# Minibinder variants against a UBP-type domain-containing protein

The target is a UBP-type domain-containing protein from Rhabditida.

Target sequence: MWNKENDEAGSSTNPEIPPELAMHTVVPLTTCPHLEQVQPLPEIGIDAHSVCTACHLGAEPWLCLTCYRAQCGRYVHEHALLHHLETAHPMALSLADLSVWCYPCEAYVHNEVLIPAKSSAHESKFGERMPF

Starting binder sequence: MTVRFEGYLIYLFMNYYPKLKGYLFSARVWKDGDLYAFMFWFRDSAKYFRKFEEMVKEYVKKLN

A model of the two together, with the target as the first chain:
């Protein structure tokens, strides 16, 4: 999960560069043991404008890829992390930038299994499917 | 925002984070259905979004 503190303290970025000025590049994992827990896209699709079901704030929503509930991220109230801790559901899709985070692997992941969810969210957010 | 550049498809995002009082710029770099990179840059103003796009394009040039 993107984290300003990781960019400032634990990032591979050169520590001599101010964190706010450094751009970070991540190459996501192409496979992950937890991809098996990604469930099929709901029939109603993904609403990219979903709000956190716990606090109802719309900033930084993450969508659980096991049960498809939306919860806020680290820079709001971290309800997505709490959802993971409570359910053991491993993977979440950011509705802000369509990245996928795996909590147990502590890494971004992209794999063909994730394309239906990313494409549905993209269509909801921009009004068009991902152009391939 | 979607940009086609050097044979890549680049998705660019800008999101405001009120608690941090700043913007996270994000980019996803694709070619032929494969995700090559996820890039992000945190800034306190939206005016840097065009600079972010330029930086992403420079990265993409190095992939070719």

All structures and outcomes here come from computed predictions, not measurements.

## 1. F13->R

Q: Does F13->R improve the binder's predicted fit to the target?

A: No, predicted binding worsens. On binder strand 2, F13 rests against target D97, L98, K125 and F126. With arginine, the binder cannot be placed reliably. A charge probably suits this partly nonpolar patch poorly, and the starting sequence remains the working design.

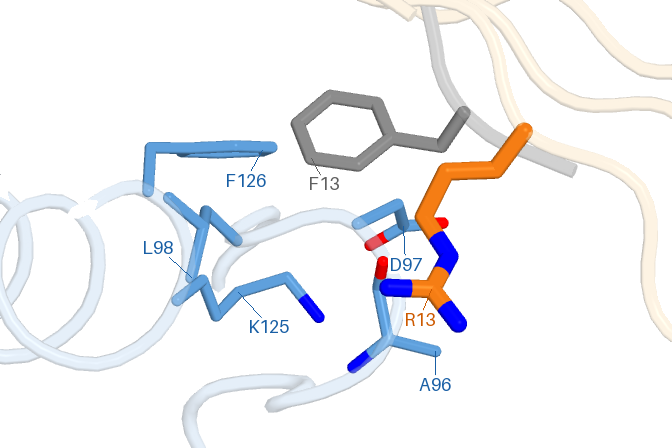
F13->R near target D97, L98, K125 and F126, with the old side chain gray, the new one orange and target residues blue. These views use one predicted model apiece and draw its polar contacts as dashes; a bond that most other predictions lack is treated as absent in the text.

## 2. L24->Q

Q: What is the expected binding outcome of L24->Q?

A: Probably improved binding. L24, on binder strand 3, has no consistent target contact, while glutamine grazes target Y75 and D97. An amide may suit these polar neighbours better. Q24 joins the working design.

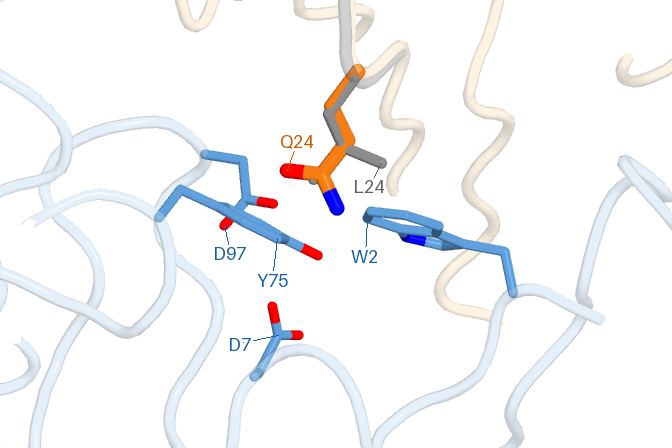
L24->Q near target Y75 and D97.

## 3. A37->T

Q: With A37->T, is predicted binding tightened or loosened?

A: Seemingly neither. On binder strand 4, alanine brushes target T25, V26 and P28, whereas threonine settles against T25. That closer contact brings no evident benefit, so A37 stays.

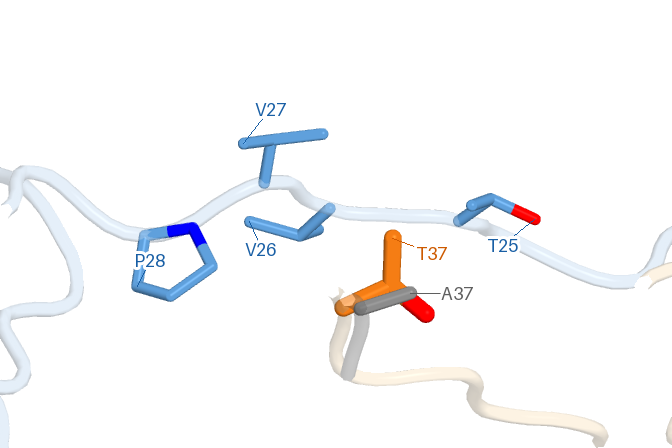
A37->T beside target T25, V26, V27 and P28.

## 4. W30->Y + M39->L

Q: Is W30->Y + M39->L favourable or unfavourable for modelled binding?

A: Unfavourable. Binder W30 contacts target H110, and tyrosine also reaches M130 and F132. Leucine keeps M39's contacts with target M23 and T25, while binder F40 gains target V26. These contacts do not explain the decline, and neither mutation can be blamed alone. Both are dropped.

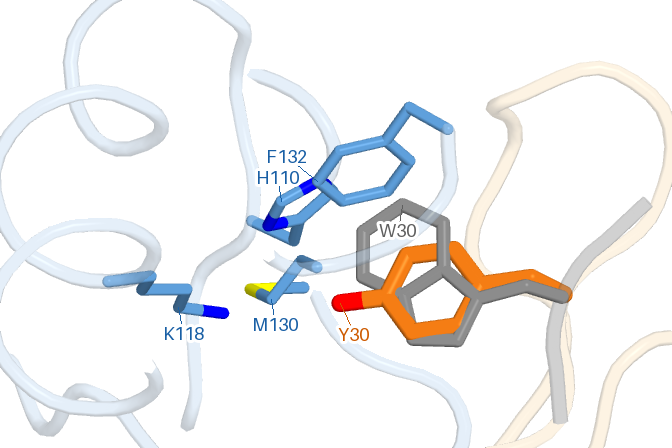
W30->Y near target H110, M130 and F132.

## 5. L20->P

Q: If the binder carried L20->P, would its predicted binding get stronger?

A: No, it is expected to weaken. L20, in a binder loop, leans on target Y75, which proline only skims. Binder S26 loses its hydrogen bond and packing with target D97, although binder Q24 gains a bond to it. Proline may both reduce contact and reshape the loop. L20 stays.

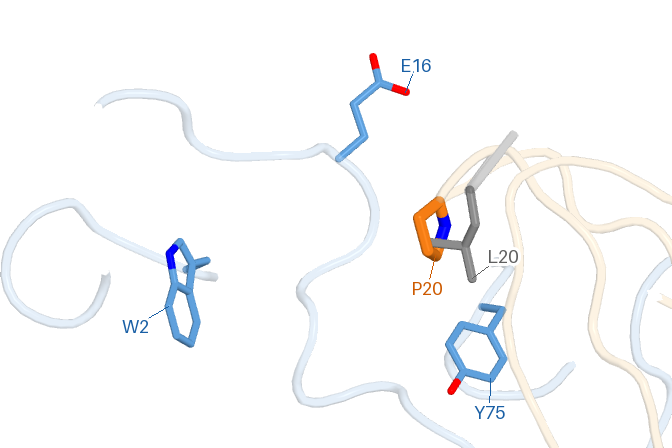
L20->P near target W2, E16 and Y75.

## 6. Y11->M

Q: Is this binder improved by Y11->M?

A: It appears so in the prediction. Both side chains reach from binder strand 2 to target H122 and M130, and binder R4 gains a hydrogen bond to the backbone of target P131. A nonpolar, nonaromatic chain may fit here more easily than tyrosine. M11 is carried forward.

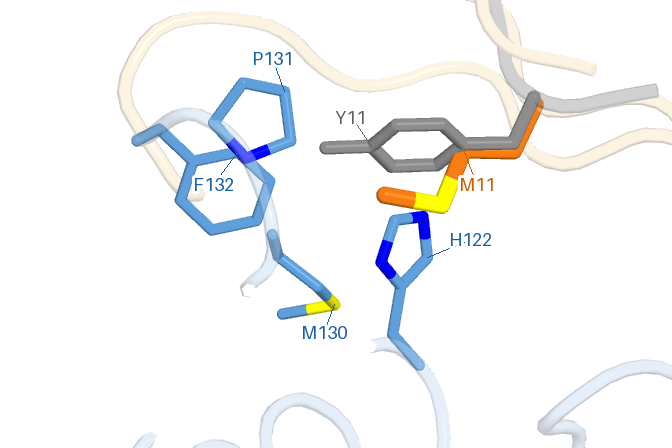
Y11->M beside target H122, M130, P131 and F132.

## 7. D44->V

Q: Does D44->V improve modelled complementarity with the target?

A: No, predicted binding worsens. Binder loop residue D44 has no lasting contact, and valine just reaches target P15. Binder W41 trades its hydrogen bond to the backbone of target L21 for one to P19, while binder M55 gains target E20. This rearrangement may be the cost. D44 stays.

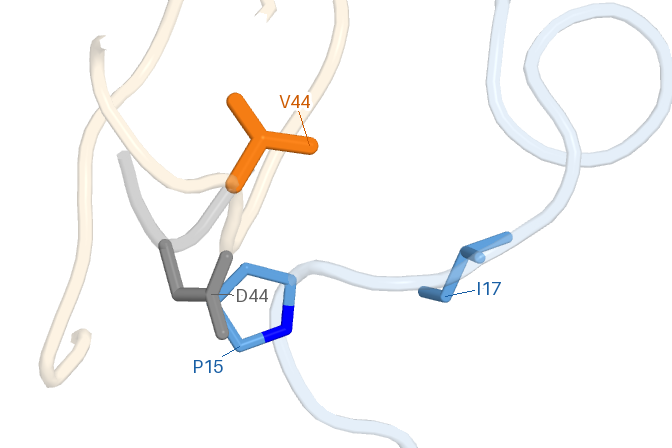
D44->V near target P15 and I17.

## 8. M11->L

Q: What is the expected binding outcome of M11->L?

A: Probably unchanged binding. Leucine keeps target H122 but loses M130. Binder L9 also loses target F132, and binder W41 its hydrogen bond to target L21. Either nonpolar chain seems adequate despite these losses, and the working design retains M11.

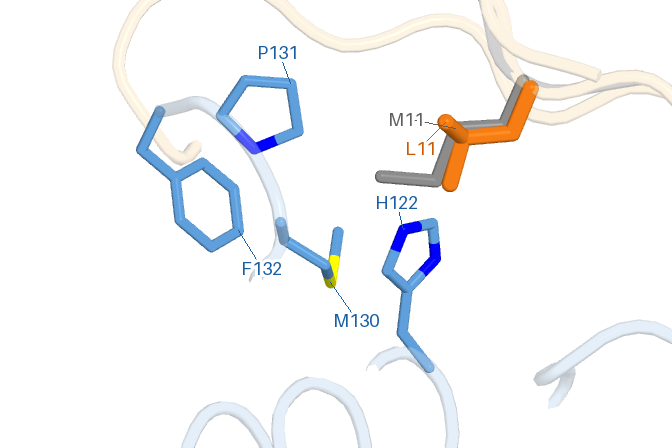
M11->L beside target H122, M130, P131 and F132.

## 9. M1->F + F40->N

Q: With M1->F + F40->N, is predicted binding tightened or loosened?

A: Greatly loosened, by the look of it. Binder M1 only grazes target F126, while binder F40 lies against target H24 and shares a backbone hydrogen bond with it. The variant has no dependable bound arrangement. Losing the ring at this strand pairing is a plausible cause, but neither mutation is isolated. Both are discarded.

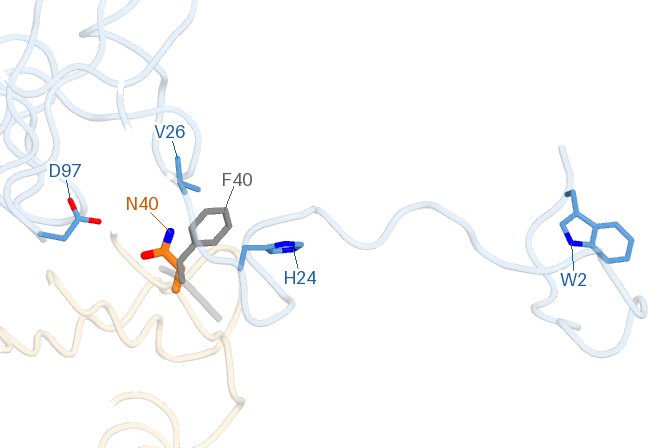
F40->N near target H24, V26 and D97.

## 10. F40->I

Q: Is F40->I favourable or unfavourable for predicted binding?

A: Unfavourable. Isoleucine preserves the backbone hydrogen bond to target H24 but loses the packing against it. The shorter, branched chain probably cannot cover the histidine as a flat ring does. F40 stays.

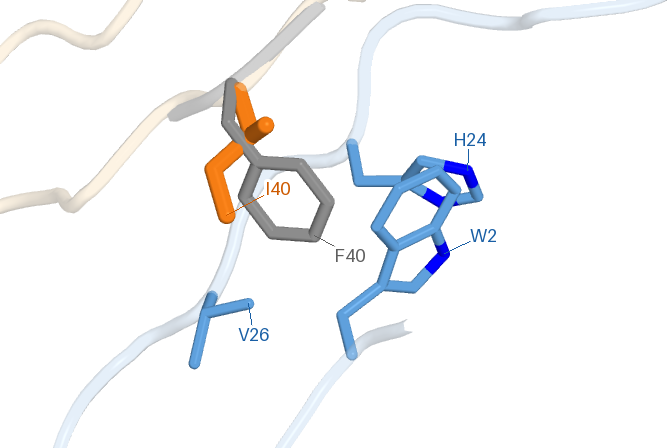
F40->I near target W2, H24 and V26.

## 11. Y17->W + R43->L

Q: If the binder carried Y17->W + R43->L, would its modelled binding get stronger?

A: No, it is predicted to weaken. On binder strand 2, tryptophan keeps Y17's contacts with target E60 and Y75 and adds A96. On strand 4, leucine meets target L21 as arginine does. The contacts reveal neither the cause nor which mutation is responsible, and neither is kept.

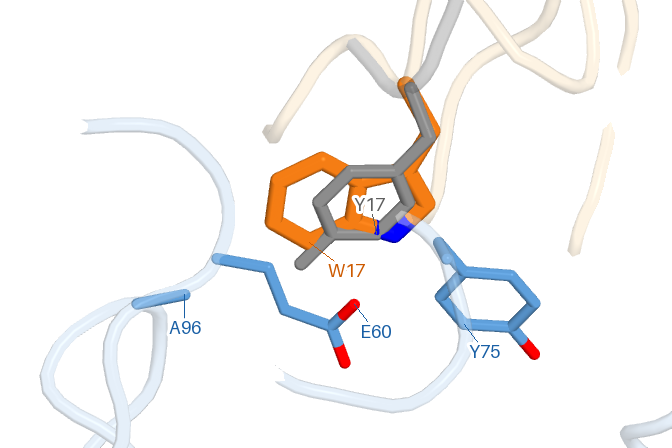
Y17->W beside target E60, Y75 and A96.

## 12. R28->Q

Q: Is this binder improved by R28->Q?

A: It appears so, with a large predicted gain. R28, on binder strand 3, hydrogen-bonds to the backbone of target D97 and presses against L98 and S99. Glutamine gives up that packing and bonds to the backbones of both D97 and L98. Its shorter amide, able to donate and accept hydrogen bonds, probably matches this backbone better. Q28 enters the working design.

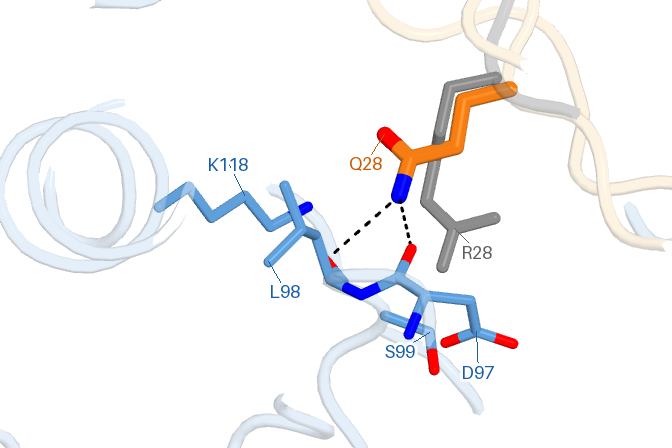
R28->Q beside target D97, L98 and S99.

## 13. G22->L + F38->L

Q: Does G22->L + F38->L improve the modelled fit at the interface?

A: Yes, predicted binding improves. On binder strand 3, G22 has no regular partner, whereas leucine meets target I17. On strand 4, L38 keeps F38's backbone hydrogen bond to target V26 and contact with Y108, but loses S99. The new nonpolar contact may help, though the credit cannot be divided. Both mutations are kept.

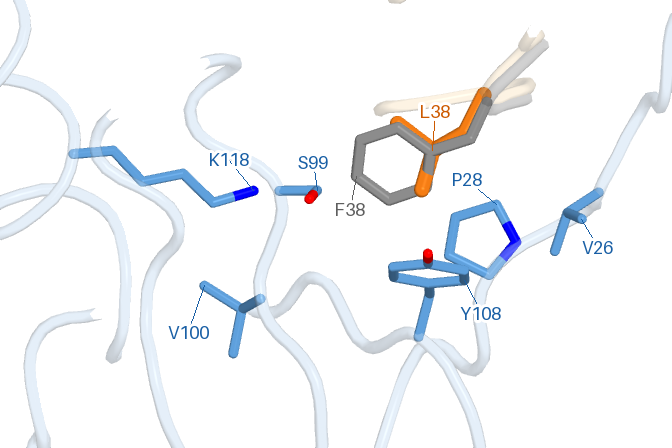
F38->L near target V26, S99 and Y108.

## 14. F42->V

Q: What is the expected binding outcome of F42->V?

A: Probably unchanged binding. F42, on binder strand 4, rests on target Y75, while valine only brushes Y75 and E20. Binder F40 gains packing against target H24, which may compensate. F42 stays.

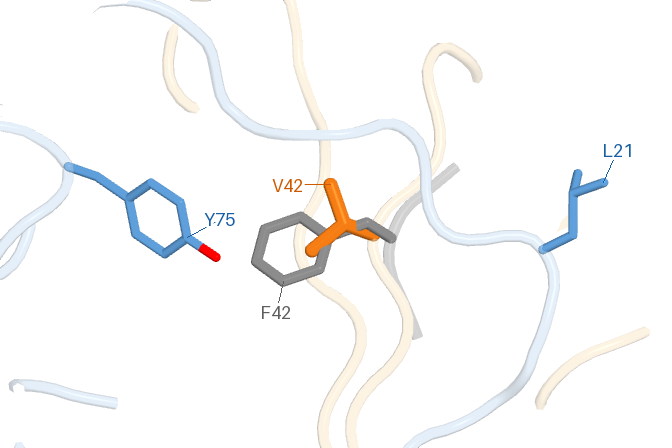
F42->V near target L21 and Y75.

## 15. K21->I + D44->E

Q: With K21->I + D44->E, is predicted binding tightened or loosened?

A: Loosened sharply, it seems. Neither K21, on binder strand 3, nor loop residue D44 contacts the target consistently, yet the variant's placement becomes uncertain. The contacts cannot explain this or single out either mutation. Both are dropped.

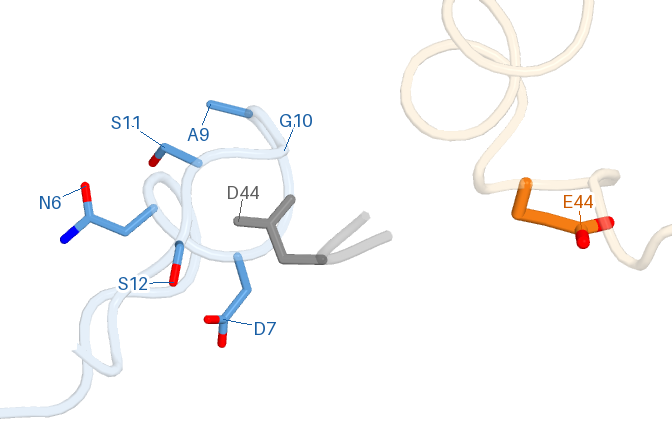
D44->E, overlaid on the working design's pose, near target N6, D7 and A9 to S12.

## 16. R43->N

Q: Is R43->N favourable or unfavourable for predicted binding?

A: Neither; it looks neutral. Binder R43 now has no persistent target contact, and asparagine merely grazes target E20. Binder F42 gains target P18 without evident benefit. R43 stays.

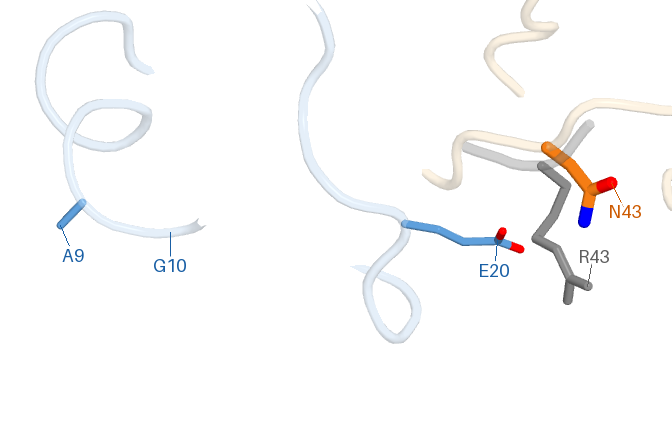
R43->N near target A9, G10 and E20.

## What this target wants from a binder

The best design carries Y11->M + G22->L + L24->Q + R28->Q + F38->L and is predicted to bind far better than the start, with a confidently modelled interface.

Final binder sequence: MTVRFEGYLIMLFMNYYPKLKLYQFSAQVWKDGDLYALMFWFRDSAKYFRKFEEMVKEYVKKLN

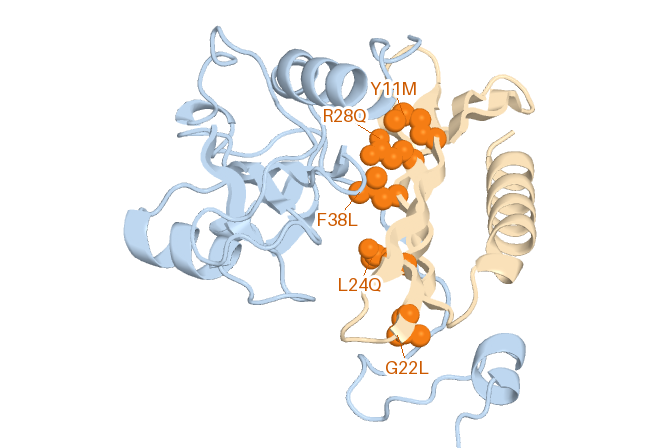
The final complex, with the target pale blue, the binder pale orange and side chains that differ from the start as orange spheres.

The predictions favour strand pairing, with the backbones of binder L38 and F40 hydrogen-bonded to target V26 and H24. Nearby, bulky binder residues M39, W41, F52, M55 and Y59 cover target A22, M23 and T25.

Around target A96 to L98, they favour neutral polar binder residues: N15, S26 and Q28 supply hydrogen bonds, and glutamine outranks leucine at 24. Elsewhere, nonpolar and aromatic groups dominate. Binder F13 meets target L98 and F126; binder Y17, L20 and F42 surround target Y75; binder L20 and L22 reach target I17; and binder W30 and L35 cover target H110. Binder position 11 suits methionine or leucine, although it is not a main contact in the final model.

The predictions disfavour arginine at binder positions 13 and 28, proline at 20, isoleucine at 40 and valine at 44. Extra contact alone is no guarantee of better predicted binding, and even positions that scarcely meet the target can be costly to change.